Student: The target is phosphatidylethanolamine-binding protein from Bemisia tabaci: MGTHFLTALPSILNFRHLCIILVVLNQIFSTLSHTGDDILQFKLQTSNIVPLIIPIMPQHELSIVYKHTTVKCGNKINGYEMMEAPVEVTWPAKDDFYYTLFMIGPDSRVREQPIDRNWLHWLVTNIKGNDVGNGDEIAEYCGSLAGYEIGLHRLIYVAFENPSGKKVKLDLKRIDEEAPYEKRTKFDLLNFTKQYGMHKPVAANFAVLDLEFRLPGQ

The binder starts as this nanobody: QVQLQESGGGLVQSGGSLRLSCAASRNIFPRHSSGWYRQAPGNQRELVASISSFGLKYYVDSVKGRFTISRDIAENTVYLQMNSLNPEDTAVYYCKGREHEGLILVPYWGKGTQVTVSS

Backbone model:
Amino acid sequence: MGTHFLTALPSILNFRHLCIILVVLNQIFSTLSHTGDDILQFKLQTSNIVPLIIPIMPQHELSIVYKHTTVKCGNKINGYEMMEAPVEVTWPAKDDFYYTLFMIGPDSRVREQPIDRNWLHWLVTNIKGNDVGNGDEIAEYCGSLAGYEIGLHRLIYVAFENPSGKKVKLDLKRIDEEAPYEKRTKFDLLNFTKQYGMHKPVAANFAVLDLEFRLPGQ
Amino acid sequence: QVQLQESGGGLVQSGGSLRLSCAASRNIFPRHSSGWYRQAPGNQRELVASISSFGLKYYVDSVKGRFTISRDIAENTVYLQMNSLNPEDTAVYYCKGREHEGLILVPYWGKGTQVTVSS
Repeated sequence: MGTHFLTALPSILNFRHLCIILVVLNQIFSTLSHTGDDILQFKLQTSNIVPLIIPIMPQHELSIVYKHTTVKCGNKINGYEMMEAPVEVTWPAKDDFYYTLFMIGPDSRVREQPIDRNWLHWLVTNIKGNDVGNGDEIAEYCGSLAGYEIGLHRLIYVAFENPSGKKVKLDLKRIDEEAPYEKRTKFDLLNFTKQYGMHKPVAANFAVLDLEFRLPGQ
Repeated sequence: QVQLQESGGGLVQSGGSLRLSCAASRNIFPRHSSGWYRQAPGNQRELVASISSFGLKYYVDSVKGRFTISRDIAENTVYLQMNSLNPEDTAVYYCKGREHEGLILVPYWGKGTQVTVSS
């Protein structure tokens, strides 16, 4: 007879209470981990970015601030928010080291069949320390949506340390903002970084371009 | 609509210097790349120098070390300082800027300014 009360007690403390407890514990854990880095690394892994697109987990968050939004580990953005280059790009850089910054879209044209992976939005090499403006811009920032059909598309930002922290010479013809679409398609980040000895992604971030409805003039 | 107005062209002797200016009717230069192109008779228009929204500069090989692109954001103006000019630099020089019309990036051209370098 006492087992009937114990059976009813588990039903009262059932799946709904456990789900609430797990949600609360997950929120407390996220807060106490004091890590944009931990949240970043979890999101990079669960969004299939590391190791499939970026080969090694970066240790730091890449700060990407646009005029009207900030990139925050997979937040949705629209075409108007990314039309112009970010107003701030920073990471924990060593002052006397050189870095290479990439912005790529691996889901060109659609995520389910990414025939034009990766779409190269931006490439700046030989950045000394944390000052993108002192680098060599090989692919000018392009906020064009030309590489994407309707759907959700990841936009990945990653800074690599140059080999030995020194300048490199890239054998890639410059791509200006108006370059034909095809110049930016099928950029193979993995092979490119291996070719130039860029083995250490130091910082990354990502957003999700949301094209679930079309804006006028698309 | 964006209007671009070039100035500063003219006739100069070989070895001389000129400074071109391109004034824009709107503040477009910090938002997108802009630059200078030139066209000699019988040739296609070619890039000379560009400056990106972040201020990153690019020069074609034939002008590296002789030409300097710069801008004054407050005055909505892009400049081309041309030093050590030679007759092969003779061309009409065009300013190009860019601005979004909705989500489409639209190029804007100035009317051009003649640069003539005599031997």

How does it sit?

Tutor: All structures and binding outcomes here are computed, with nothing measured experimentally. Numbering is sequential along each chain. The binder's CDR2 lays F54 against target A85, P86, W122 and V132, with L56 nearby. CDR1 and CDR3 face an acidic surface, including target E84, E177 and E178, while binder L103 reaches a patch around target Y80.

Student: Binder L103 touches target Y80, M83, L215 and Q218. What does L103→M do?

Tutor: Predicted binding is about the same, so the start remains the reference, our best design so far. Methionine keeps target Y80 and M83 and exchanges the others for G79 and L145, apparently an even trade.

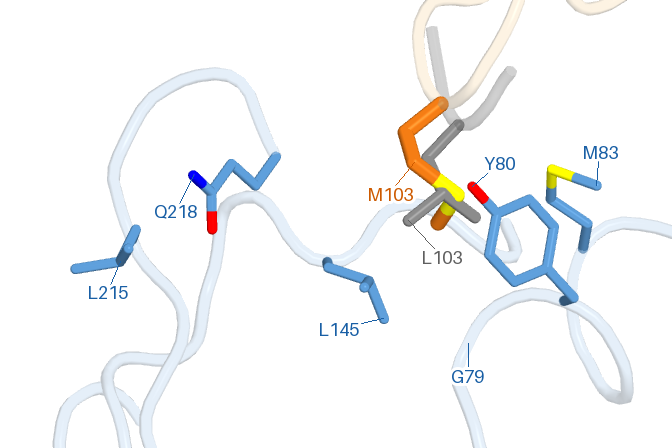
L103→M near target Y80, M83 and L145, with the old side chain gray, the new one orange and target residues blue. Dashes in these pictures mark polar contacts in a single prediction; only those that persist from model to model count as bonds in the text.

Student: Next come S50→K, S52→K, G102→P and L103→E together. Besides L103's packing, binder S50 hydrogen-bonds to target R174, S52 grazes target E137, and G102 skims target Y80 and M83.

Tutor: The prediction is level, and the reference stays. Both lysines pair with target E140, and K52 also with target E137, but both approach the target's positive R174. Proline rests on target M83, while glutamate finds no lasting partner. Gains and losses may cancel.

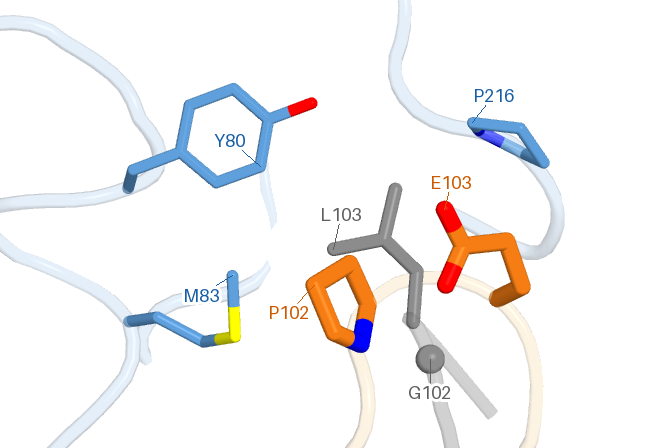
L103→E and G102→P near target Y80, M83 and P216, with the old binder overlaid on the new pose.

Student: Binder H100 leans on target M83. How about H100→N?

Tutor: This candidate comes out ahead in the prediction and becomes the reference. Asparagine touches the same methionine, so the contacts leave the gain unexplained.

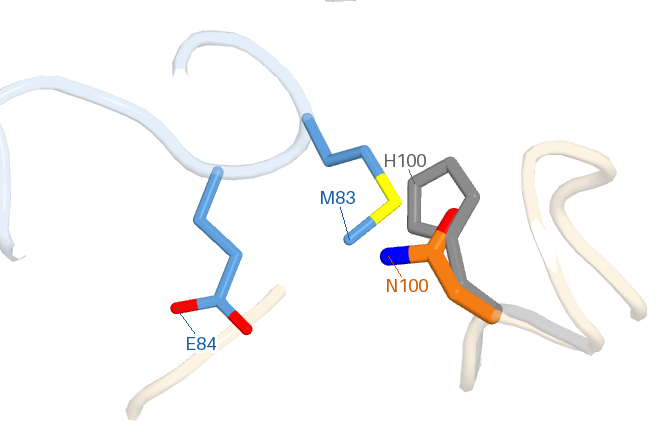
H100→N beside target M83 and E84.

Student: And Y58→Q, where the tyrosine lies against target R174?

Tutor: It is predicted to bind more weakly. Glutamine still touches target R174 and hydrogen-bonds to it and to the E137 backbone. A flat ring against arginine may be worth more than those bonds.

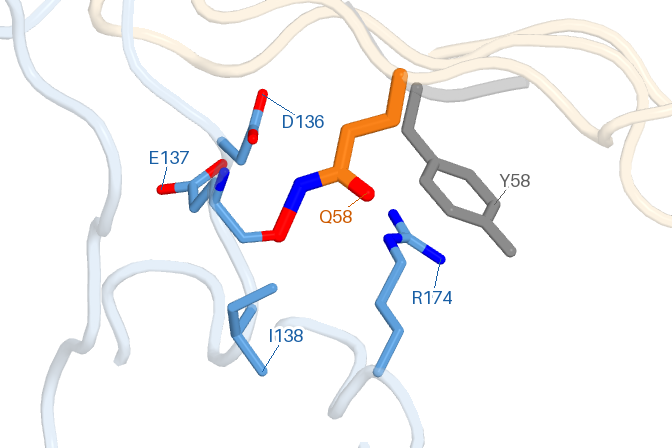
Y58→Q beside target E137 and R174.

Student: Binder R98 touches target E177 and forms a salt bridge with E178. What follows from R98→N?

Tutor: Little changes in the prediction, so arginine stays. Asparagine hydrogen-bonds to target E178, and binder K96 and L105 close in on that glutamate, perhaps compensating.

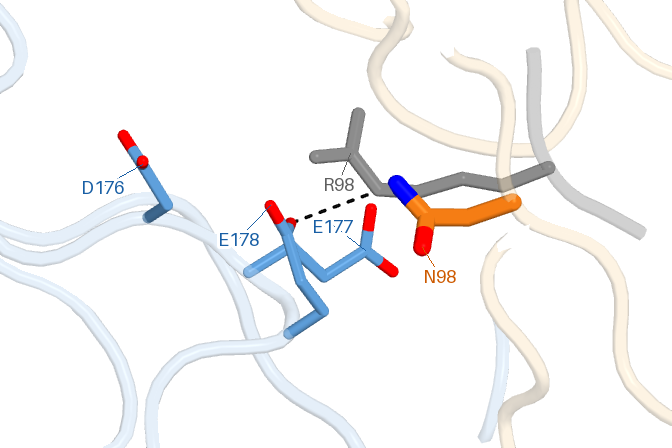
R98→N near target D176, E177 and E178.

Student: What about H32→K? That histidine hydrogen-bonds to target E177.

Tutor: It is computed to be roughly neutral and is not kept. Lysine forms a salt bridge with target E177 and bonds to the M83 backbone. However, binder S33 loses its bonds to that glutamate, which may offset the benefit.

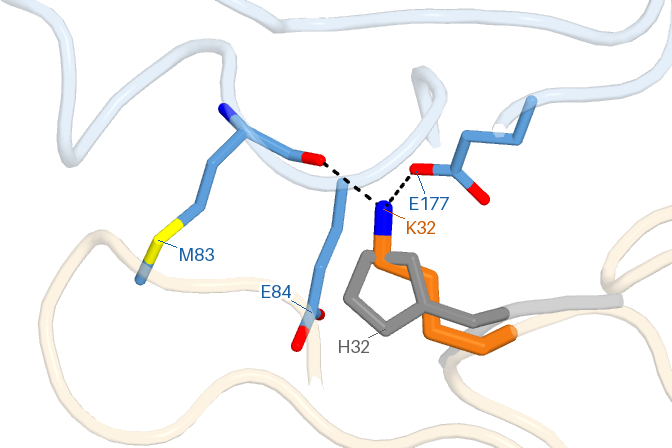
H32→K near target M83, E84 and E177.

Student: Binder S52 only brushes target E137. Does S52→A matter?

Tutor: The mutation is computed to be favorable and joins the reference. Alanine merely grazes target E137 and E140, but binder F54 gains target V87 and E88, and binder H32 gains target E84. Losing the hydroxyl may let the loops settle better.

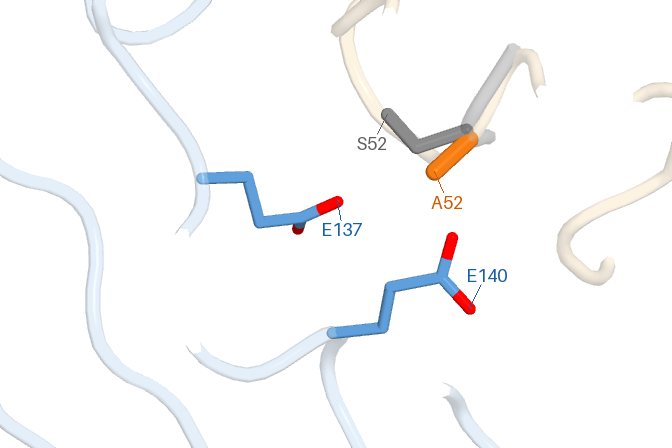
S52→A beside target E137 and E140.

Student: Then A52→F with F54→Y? The alanine sits by those glutamates, and F54 covers target P86 through V89, W122 and V132.

Tutor: The pair falls far behind in the prediction, with no reliable pose to read contacts from. Crowding at binder position 52 is plausible, but this candidate cannot separate the two mutations.

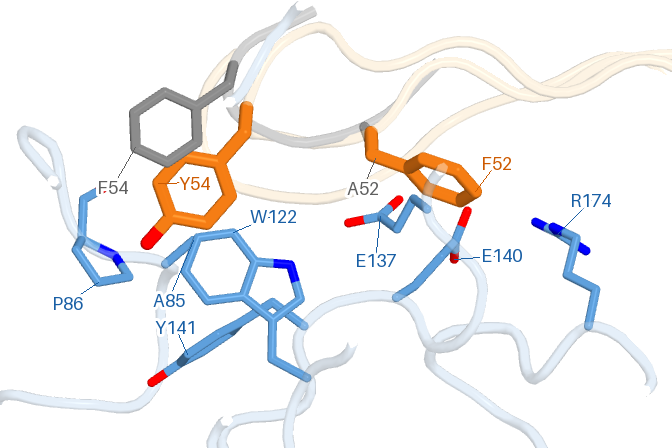
A52→F and F54→Y overlaid on the earlier pose, near target P86, W122, E137 and E140.

Student: How does R98→K fare, given arginine's contacts with target E177 and E178?

Tutor: It is computed to be unfavorable. Lysine pairs with target E140, E177 and E178, yet binder S33 loses its backbone bond to target E177, and binder P107 leaves target E178. Extra salt bridges apparently fail to repay the disturbed fit.

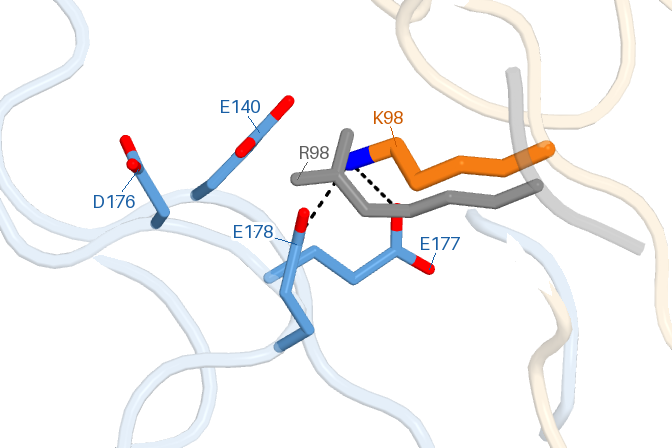
R98→K among target E140, D176, E177 and E178.

Student: And A52→L alone, where alanine lightly touches target E137 and E140?

Tutor: This candidate is predicted to bind far more weakly, and its placement is uncertain. A bulky hydrophobic group probably fits poorly beside those acids. The lysine tolerated earlier, amid other mutations, is flexible and can pair with them.

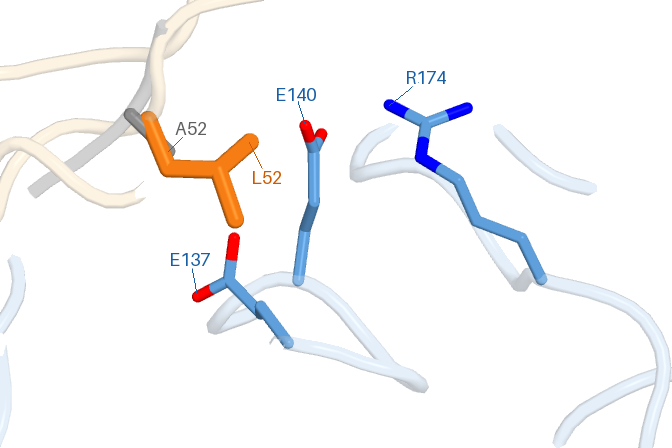
A52→L overlaid on the earlier pose, near target E137, E140 and R174.

Student: Next is L56→N with I104→E. The leucine contacts target V124, V132, G133, G135 and E137, while the isoleucine hardly reaches target P216.

Tutor: Together they come out ahead in the prediction, and both carry forward. Asparagine hydrogen-bonds to the target backbone at V132, G133 and G135, whereas glutamate has no stable contact. An amide matching exposed backbone is the likely explanation, though neither mutation is tested alone.

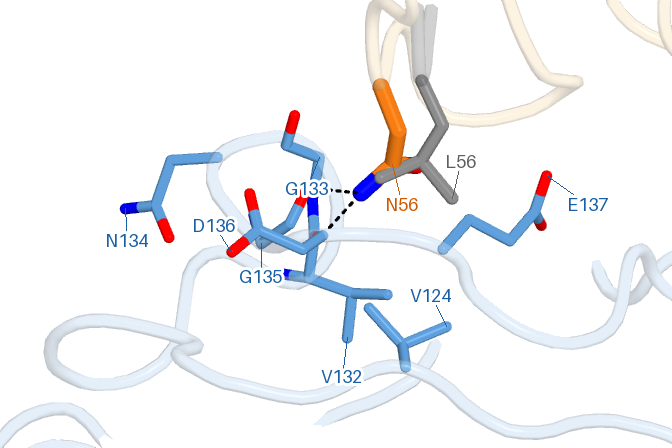
L56→N beside target V124 and V132 through E137.

Student: What of R31→N, S53→D, N56→L and L105→K? Besides N56's backbone bonds, binder R31 touches target E84 near K67, S53 grazes target A85, and L105 rests on target E177.

Tutor: The combination is computed to be strongly unfavorable. Aspartate meets target A85 and lysine pairs with target E177, but binder H32 loses that glutamate. Binder N31 scarcely reaches target E84, and L56 packs without the backbone bonds. Any of these losses could contribute.

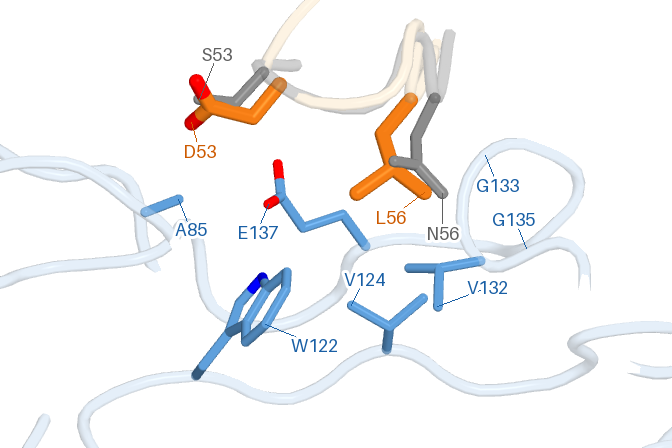
N56→L and S53→D near target A85, V132, G133 and G135.

Student: Now take R31→S, S33→T, F54→L and L103→M. Binder R31 touches target E84, S33 bonds to target E140 and E177, F54 covers the target's W122 patch, and L103 now meets target G79 and Y80.

Tutor: This candidate is predicted to bind more tightly and becomes the reference. Serine keeps target E84 without arginine's like charge near target K67. Threonine lies against target E140, and leucine against target V87, W122 and V132. Methionine spans target G79, Y80, M83, L145, L215 and Q218, with a backbone bond to P216. That looks useful, but L103→M alone is neutral in the starting design, so no single mutation earns the credit.

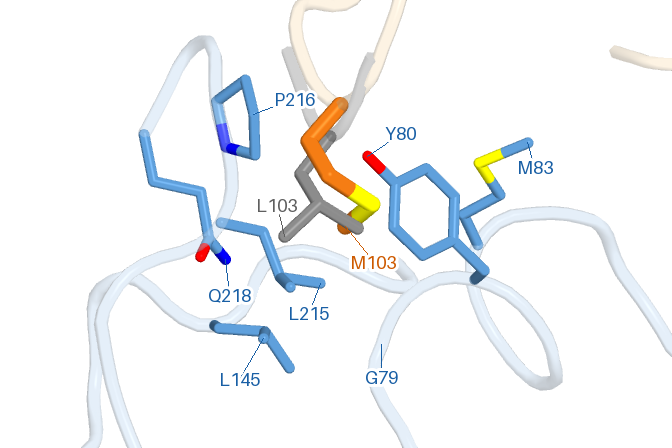
L103→M among target Y80, M83, L145, L215 and P216.

Student: With binder S31 resting on target E84, what does S31→Y do?

Tutor: It comes out behind in the prediction. Tyrosine touches the same glutamate, and the contacts offer no clear cause.

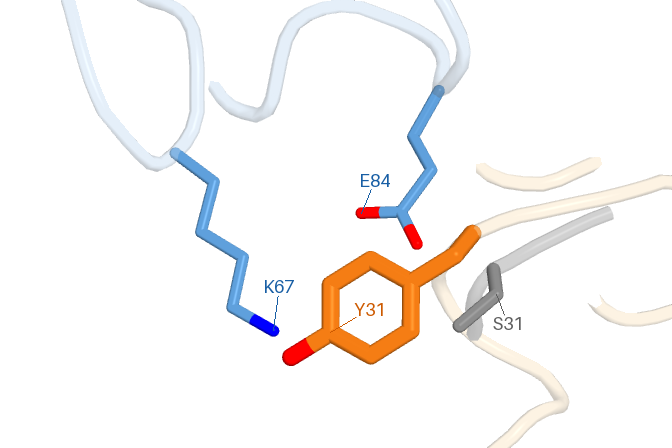
S31→Y near target K67 and E84.

Student: Binder R98 now pairs with target D176 and E178. What about R98→K in this setting?

Tutor: Predicted binding hardly moves, and arginine stays. Lysine pairs with target E177 and E178 instead. Its earlier penalty seems to depend on the surrounding residues.

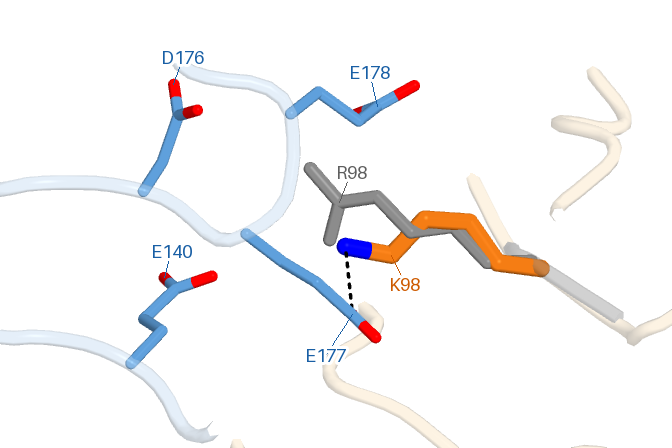
R98→K near target E140, D176, E177 and E178.

Student: And L105→T, where leucine presses against target E177?

Tutor: Weaker binding is predicted. Threonine only skims target M83 and E177, and binder H32 loses its hold on that glutamate, as in the candidate carrying L105→K. Leucine may help position it for the histidine.

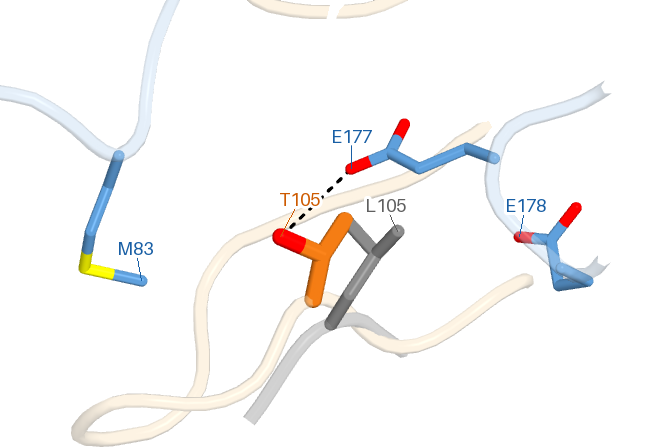
L105→T near target M83, E177 and E178.

Student: Which design is best overall?

Tutor: The reference carrying R31→S, S33→T, S52→A, F54→L, L56→N, H100→N, L103→M and I104→E. It is predicted to bind far more tightly than the start, with a confidently modelled interface: QVQLQESGGGLVQSGGSLRLSCAASRNIFPSHTSGWYRQAPGNQRELVASIASLGNKYYVDSVKGRFTISRDIAENTVYLQMNSLNPEDTAVYYCKGRENEGMELVPYWGKGTQVTVSS

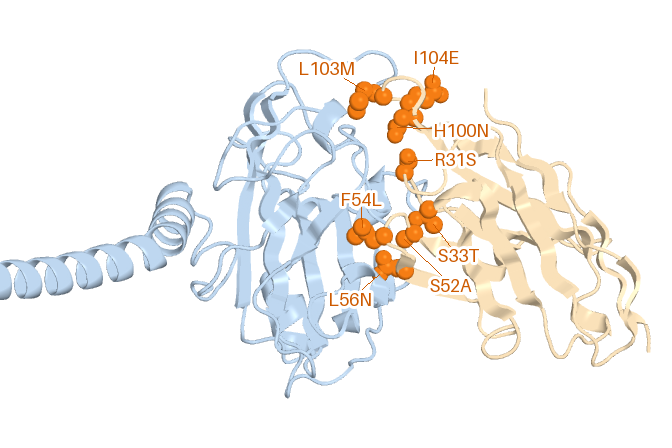
The final complex, with the target pale blue, the binder pale orange and side chains that differ from the start as orange spheres.

Student: So what does this target want from a binder?

Tutor: The predictions favor hydrophobic side chains at two patches: binder L54 against target V87, W122 and V132, and binder M103 around target Y80 and M83. They also favor an amide at binder position 56, facing the target backbone, although all three choices come from combined mutations.

Single mutations support a small alanine at binder position 52, asparagine at 100, tyrosine at 58 against target R174, and leucine at 105 beside target E177. Binder H32, K96 and R98 meet the acidic surface, but additional salt bridges bring no predicted gain. The predictions argue against bulky hydrophobic residues at binder position 52, tyrosine at 31, and swapping the packing groups at 58 or 105 for smaller polar ones.